# Mutations in a minibinder against a Microlunatus HPt domain-containing protein

The site on this HPt domain-containing protein from Microlunatus posed a problem of mixed chemistry. Its helices presented small and nonpolar side chains beside several arginines and acidic residues, so a binder had to cover a greasy surface while accommodating charges of both signs.

Target sequence: MSEKNDTNAGRPSADGQSRSGGDPTTDISSGTSSGTSPDAAEALHRVADIADRARERNIGRAGDLAAWASIGRAGRISAEQRGEAAEIAHQLAGSAGTFGYQAATDVAREVERLFGEADGAEAWTRLTECVRDLVRRLQEPPELTALE

Starting 85-residue minibinder: MSKEKKLKFLLEILEDLDAEYDSVSKEDEELYYKTYGIIAKMTRGVANGGEFSEKKMEEVIKNAKEMKNDKLAEKAEEMLKEAKQ

Here is the predicted structure of the unmutated complex.
């Protein structure tokens, strides 16, 4: 059995966003930064675009974890599948904190641990609740919750 | 260094980070995410008229060397060097 870990943690340019010259008409370059400079506007757009892609990826990871938690709660998850799920949780934890979701990072680390150790219905119920919490948090805007 | 030049450096760094995302080893993954977050936050700060932290850029350089990402380290060092002019 050679199912690879399909942790898809970085397809940055599969749908590469072209540079958007979003301000089509204003004097883009009178040679000084008066108001919002074109370079500042482009930088903010690129940061936001990258952040949105990372958030979408983490929302996808949380959805995968929810599916694995459901399968595990039904008693149909293999040891290999538990390892795959723990890996997804690990990547989510590493990404979420970086992106401004520190509380989600803490929850994802618990999800990772539970996929590795869960035994019995109570553990799987707790795991399911943790994953639901992850999904909820990632659908909210990022906050200043200890991101520094 | 002008704000626009700082932003161009940071954008190039972000694009390189994004392009190398798929090739990051599992061992370096957490450090990679931390480094990406530093650069993204720094970019937002500079775009909003602030300065960037030389300490944080030095952290980026240290992380890049630990990941053996020579391209990232070189770009970050060049940006820091130009900021000191």
């Amino acid at each position: 059995m050679s199912e690879k870990n399909d942790t898809n943690a970085g397809r940055p340019s599969a749908d590469g966003q072209s540079r958007s010259g979003g301000d089509p008409t204003t004097d883009i370059s009178s040679g000084t930064s008066s108001g919002t400079s074109p370079d500042a506007a482009e930088a903010l757009h690129r940061v936001a675009d990258i952040a949105d892609r990372a958030r979408e990826r983490n929302i996808g990871r949380a959805g995968d974890l929810a599916a694995w938690a459901s399968i595990g709660r039904a008693g149909r998850i293999s040891a290999e599948q538990r390892g795959e799920a723990a890996e997804i949780a690990h990547q989510l934890a590493g990404s979420a904190g970086t992106f401004g979701y520190q509380a989600a990072t803490d929850v994802a680390r618990e999800v990772e641990r539970l996929f590795g150790e869960a035994d019995g219905a109570e553990a799987w119920t707790r795991l399911t609740e943790c994953v639901r919490d992850l999904v909820r948090r990632l659908q909210e805007p990022p906050e200043l919750t200890a991101l520094e | 260094m002008s704000k626009e030049k700082k932003l161009k450096f940071l954008l190039e760094i972000l694009e390189d980070l994004d392009a190398e995302y798929d090739s990051v080893s599992k061992e370096d993954e957490e450090l990679y995410y931390k480094t990406y977050g530093i650069i993204a936050k720094m970019t937002r700060g500079v775009a909003n008229g602030g300065e960037f932290s030389e300490k944080k850029m030095e952290e980026v350089i240290k992380n890049a060397k630990e990941m053996k990402n020579d391209k990232l380290a070189e770009k970050a060092e060049e940006m820091l060097k130009e900021a000191k002019q």

The binder met the site with its first two helices. Each trial mutated the parent sequence, meaning the best design up to that point, and was compared with it. All structures were computed, and every gain, loss or lack of change was a prediction rather than a measurement.

## Trial 1: Glu4Asn and Lys8Leu

Glu4Asn with Lys8Leu was predicted to be harmless, and the parent sequence stayed. Binder position 4, early in helix 1, only grazed the target with either side chain. Leu8 lost the salt bridge from Lys8 to target Asp39, while a shift in pose brought binder Asp18 to target Ile50 and Arg57. The lost bridge was apparently dispensable or compensated.

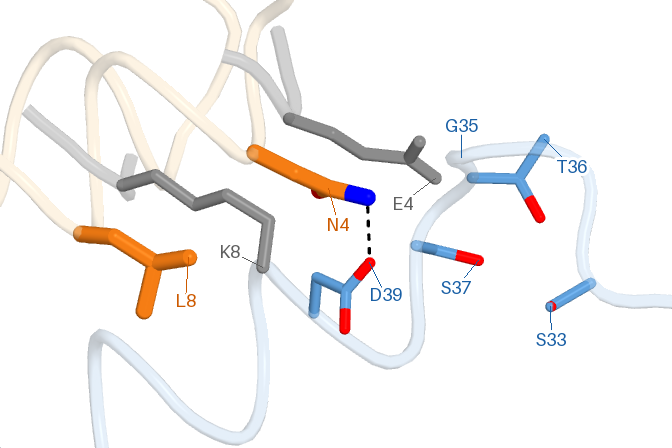
Glu4Asn and Lys8Leu near target Ser37 and Asp39, with old side chains in gray, new ones in orange and target residues in blue. Throughout, dashed lines are the polar contacts of just the one model drawn; some don't hold up in repeat predictions, and the text doesn't count them.

## Trial 2: Tyr21Lys and Tyr33Phe

Tyr21Lys and Tyr33Phe together left predicted binding about the same and were not kept. In helix 1, Lys21 gave up the tyrosine's packing on target Arg57 and put a positive charge near target Arg53. In helix 2, Phe33 preserved the contacts with target Gly94, Ser95 and Thr98 and added Phe99. A loss and a gain may have cancelled.

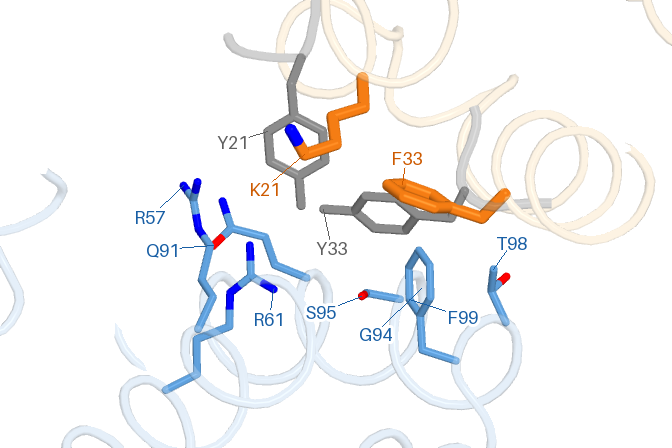
Tyr21Lys and Tyr33Phe with target Arg57, Gly94, Ser95, Thr98 and Phe99.

## Trial 3: Glu15His and Ala40Val

No real change was predicted for Glu15His with Ala40Val, so both were dropped. Binder His15, like the glutamate, merely brushed target Arg46. The larger Val40 in helix 2 rested against target Val47, which alanine had hardly reached, but the pair gained nothing overall.

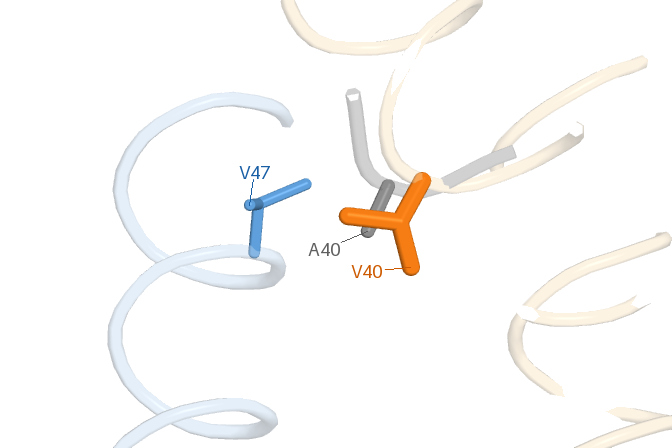
Binder mutation Ala40Val beside target Val47.

## Trial 4: Leu7Gln and Ala40Lys

The combination of Leu7Gln and Ala40Lys was predicted to be harmless and did not replace the parent sequence. Polar Gln7 largely lost the leucine's packing on target Asp39 and Ala40. Binder Lys40 lay along target Val47 and Phe99 and hydrogen-bonded to the backbone of Ala146, which, with a shifted pose, may have offset that loss.

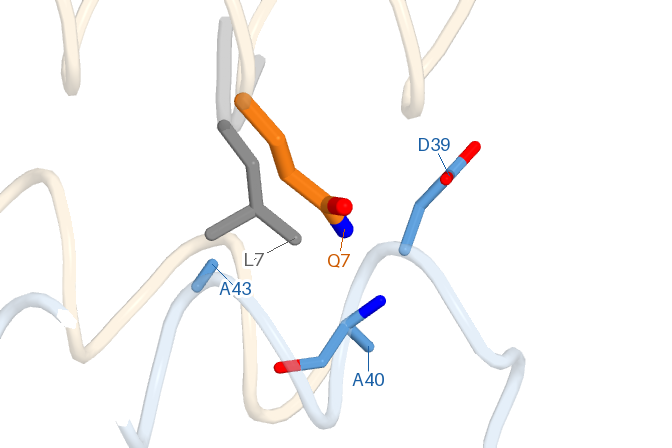
Leu7Gln with target Asp39, Ala40 and Ala43.

## Trial 5: Glu4Gln

Glu4Gln alone made no appreciable difference to predicted binding and was set aside. The neutral amide hydrogen-bonded to target Asp39, which the glutamate had only skirted, but the salt bridge from binder Lys8 to that aspartate disappeared. One exposed polar contact seemed to substitute for another.

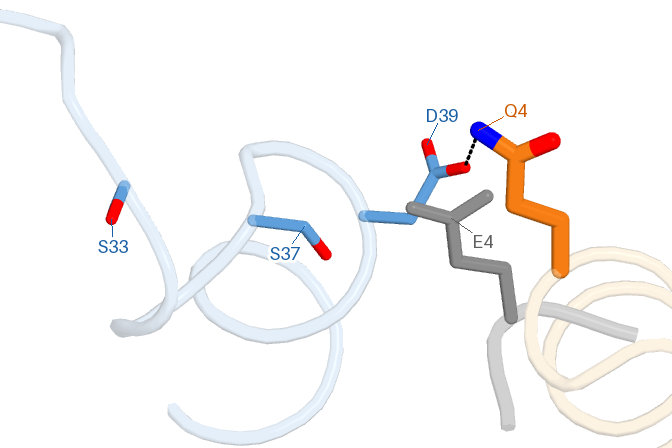
Glu4Gln with target Ser33, Ser37 and Asp39.

## Trial 6: Tyr36Trp and Ala47Phe

With Tyr36Trp and Ala47Phe, the binder was predicted to bind about as tightly as before, and neither was retained. In helix 2, Tyr36 had touched target Ile50, whereas Trp36 also reached Val47, Ala51, Thr98, Phe99 and Leu147. Binder Phe47 kept the alanine's contacts with target Ala40 and Leu44 and added Thr36. The pose shifted to accommodate the rings, but broader contact brought no advantage.

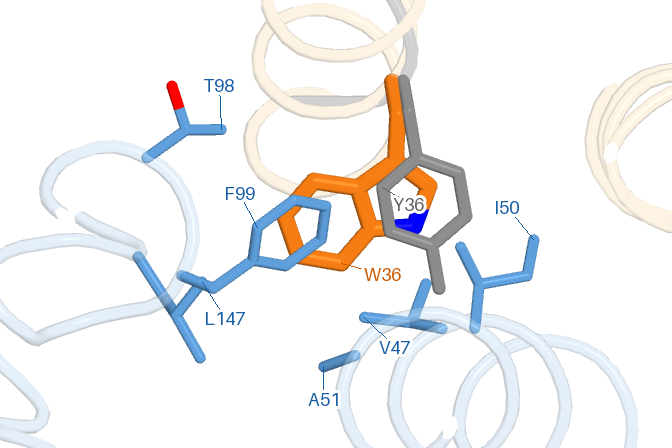
Tyr36Trp with target Val47, Ile50, Thr98 and Phe99, the old binder overlaid on the new pose.

## Trial 7: Glu4Arg and Leu11Trp

Glu4Arg with Leu11Trp was predicted to be very harmful and was discarded. Binder Glu4 had been peripheral, whereas Leu11 in helix 1 had nestled against target Glu42, Ala43 and Arg46. The variant could not be placed reliably, so its contacts were unknown. Since position 4 had tolerated other changes, crowding by tryptophan was the likelier cause, though it was not isolated.

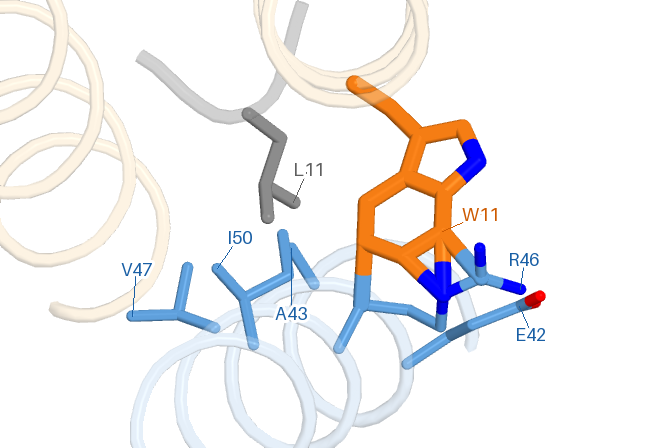
Leu11Trp with target Glu42, Ala43, Arg46, Val47 and Ile50.

## Trial 8: Leu11Tyr and Arg44Gly

The variant carrying Leu11Tyr and Arg44Gly was predicted to bind far more weakly and was rejected. Again no trustworthy binding geometry emerged. A second aromatic replacement suggested limited room at binder position 11. However, although binder Arg44 had only grazed target Leu44 and Val47, a flexible glycine there could also have destabilized helix 2.

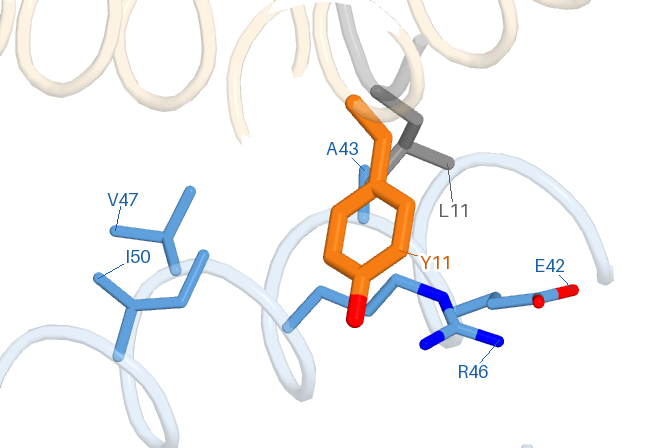
Leu11Tyr, overlaid on the earlier design's pose, with target Glu42, Ala43 and Arg46.

## Trial 9: Tyr21Glu and Glu29Phe

Tyr21Glu with Glu29Phe was predicted to be helpful, and this variant became the parent sequence. Binder Glu21 exchanged packing on target Arg57 for a salt bridge to Arg61. In helix 2, Glu29 had hydrogen-bonded to target Gln91 but sat near the like-charged Glu87. Phe29 removed that pairing and lay against target Gln91 and Gly94, where the absent side chain left room for a ring.

The pose also shifted, linking binder Asp18 to target Arg57 and binder Lys26 to target His90. Better charge matching plausibly contributed, but neither mutation could be credited alone.

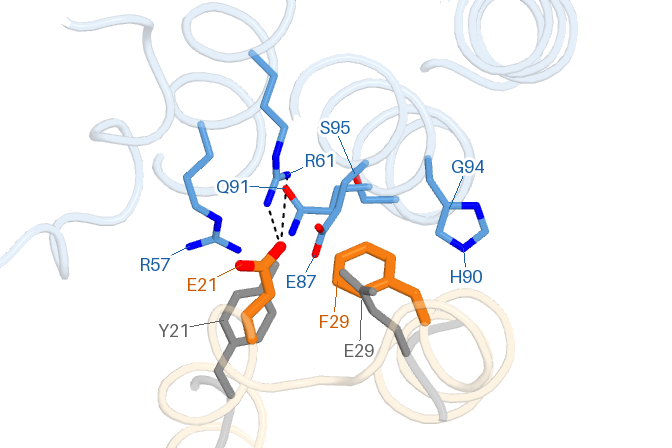
Tyr21Glu and Glu29Phe with target Arg57, Arg61, Glu87, Gln91 and Gly94.

## Trial 10: Gly45Ser

Gly45Ser was predicted to be harmless but was not carried forward. Neither side chain at this helix 2 position made lasting contact with the target, consistent with the unchanged result.

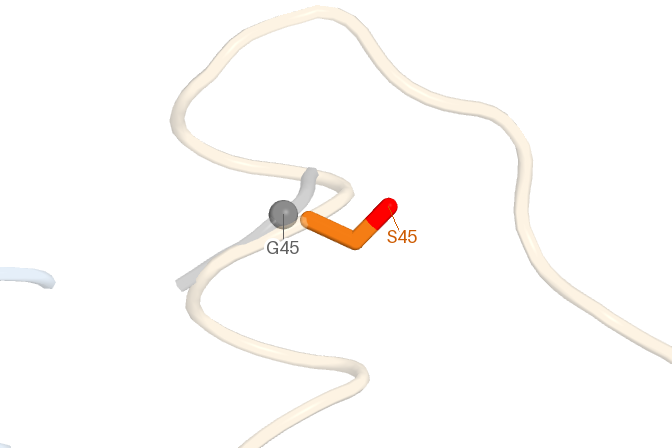
Gly45Ser, with no target residue near enough to be drawn.

## Trial 11: Ala47Asn

Much weaker binding was predicted for Ala47Asn, which was discarded. Binder Ala47 had fitted against target Ala40 and Leu44, while asparagine kept only Leu44. Contacts from binder Glu4 to target Asp39 also vanished. Because phenylalanine had been tolerated here in trial 6, the likely difficulty was a polar amide on a nonpolar patch, more than size.

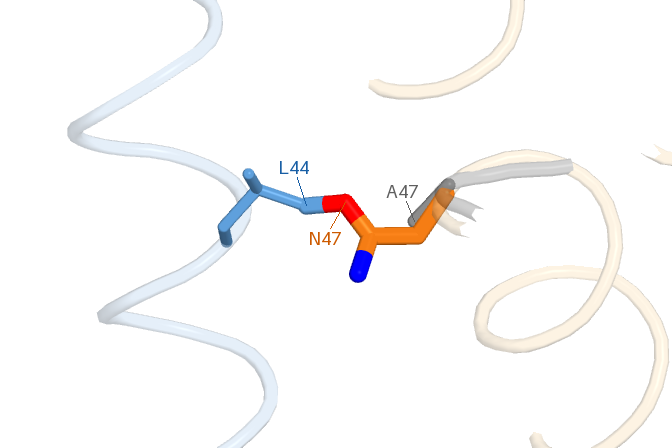
Ala47Asn beside target Leu44, the old binder overlaid on the new pose.

## Trial 12: Glu4Ile and Glu21Gln

Glu4Ile and Glu21Gln were together predicted to be neutral, leaving the parent sequence in place. Binder Ile4 still touched target Asp39, without the like-charge pairing. Gln21 replaced the salt bridge to target Arg61 with packing and a hydrogen bond on Arg57, while binder Tyr33 lost its own bond to Arg57. The charge at position 21 therefore seemed replaceable, at least alongside Ile4.

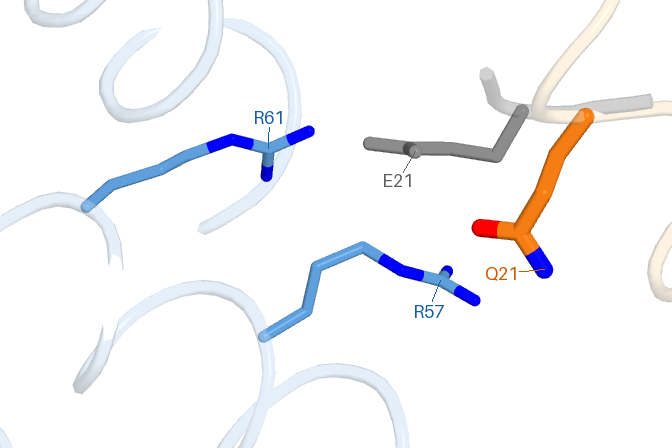
Glu21Gln with target Arg57 and Arg61.

## Trial 13: Asp18Glu and Glu30Asp

The variant with Asp18Glu and Glu30Asp was predicted to bind more tightly and became the new parent sequence. In helix 1, Asp18 had formed salt bridges with target Arg53 and Arg57. The longer Glu18 kept Arg53 and added packing on Ile50. In helix 2, the shorter Asp30 traded a salt bridge to target Arg109 for a hydrogen bond to His90. With both charges preserved, side-chain reach probably mattered, although the two contributions were not separated.

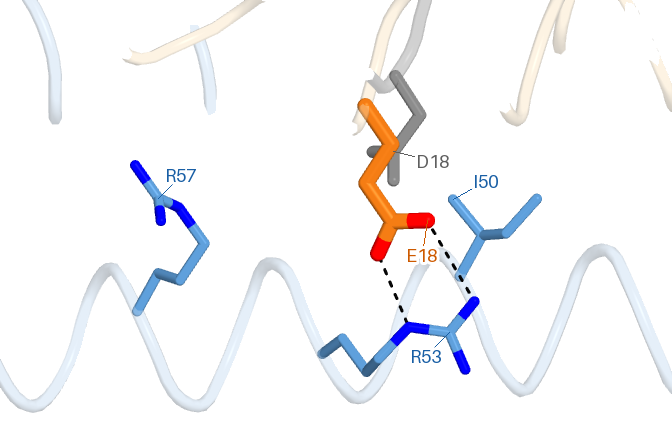
Asp18Glu with target Ile50, Arg53 and Arg57.

## Trial 14: Leu7Tyr and Leu11Ala

A large loss of predicted binding followed Leu7Tyr with Leu11Ala, and both were rejected. Binder Tyr7 kept the leucine's packing on target Ala40 and Ala43 and added hydrogen bonds to Ser37 and the Ala40 backbone. Ala11 still touched target Arg46 but no longer reached Ala43, and binder Leu14 lost target Ile50. Shrinking position 11 may have left a gap that the new polar contacts could not repay, though tyrosine could have shared the blame.

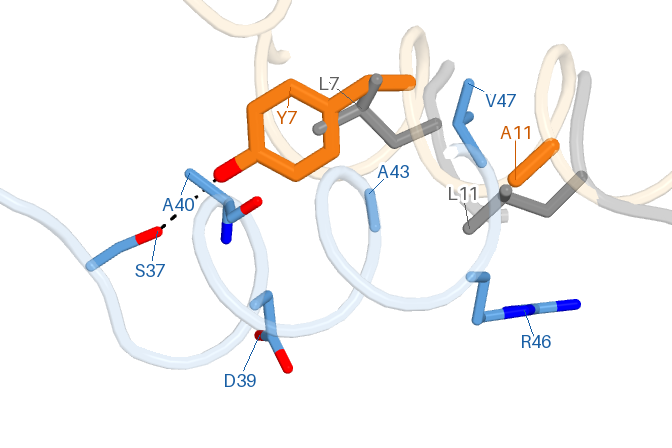
Leu7Tyr and Leu11Ala with target Ser37, Ala40, Ala43 and Arg46.

## Trial 15: Leu14Thr and Tyr33Phe

Leu14Thr combined with Tyr33Phe was predicted to be harmful and was not kept. The shorter, more polar Thr14 scarcely reached target Ile50, which leucine had covered. Binder Phe33 retained the tyrosine's contacts and packed on target Thr98, while binder Tyr36 lost that residue. Since Tyr33Phe had been tolerated in trial 2, albeit in another background, lost nonpolar packing at position 14 was the more probable cause.

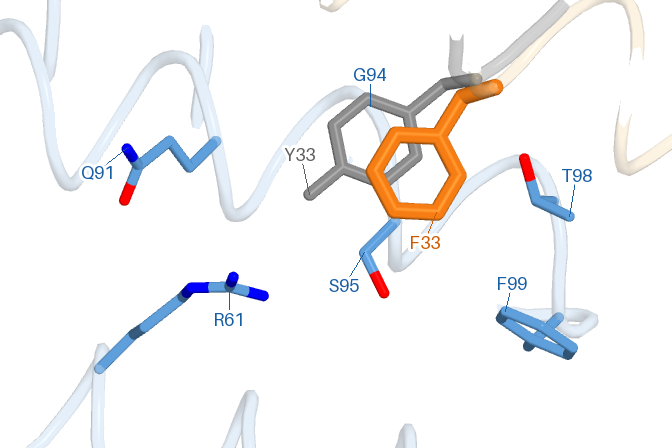
Tyr33Phe with target Gly94, Ser95, Thr98 and Phe99.

## Trial 16: Tyr36Met

Tyr36Met on its own was predicted to be helpful and was adopted. Binder Tyr36 had packed on target Thr98 and Phe99, and methionine kept only Phe99. Neighboring binder Tyr33 now packed on both and hydrogen-bonded to target Arg57, while binder Asp30 lost its bond to target His90. The slimmer, flexible side chain may have let Tyr33 settle more closely.

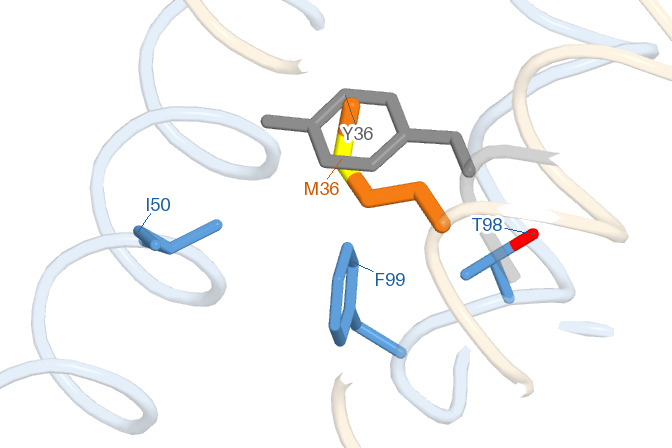
Tyr36Met with target Ile50, Thr98 and Phe99.

## The resulting design

The best design carried Asp18Glu, Tyr21Glu, Glu29Phe, Glu30Asp and Tyr36Met. It was predicted to bind far more tightly than the starting sequence, with a confidently modelled interface.

Final sequence: MSKEKKLKFLLEILEDLEAEEDSVSKEDFDLYYKTMGIIAKMTRGVANGGEFSEKKMEEVIKNAKEMKNDKLAEKAEEMLKEAKQ

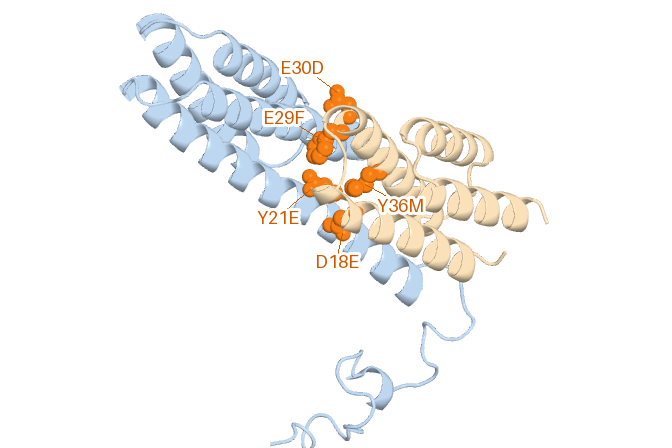
The whole final complex, with the target in pale blue, the binder in pale orange and side chains that differ from the start as orange spheres.

## What the predictions favored at this site

The predictions favored a nonpolar core on both helices. Binder Leu7 and Leu11 covered target Ala43, Leu14 covered target Ile50, and Ala47 met target Ala40 and Leu44, with binder Thr43 and Arg44 against target Val47. Binder Phe29 and Tyr33 laid aromatic rings over the target's Gln91 to Phe99 stretch, with flexible Met36 preferred to tyrosine beside them. Along helix 1, the favored design paired Glu15, Glu18 and Glu21 with target Arg46, Arg53, Arg57 and Arg61, although individual salt bridges often appeared replaceable.

The clearest thing to avoid was a polar amide at binder position 47. Paired mutations also argued against aromatic residues or alanine at position 11, a short polar residue at 14 and, less directly, an acid at 29 near target Glu87. Changes at binder positions 4, 8, 40 and 45 offered little, and added contacts alone did not ensure tighter predicted binding.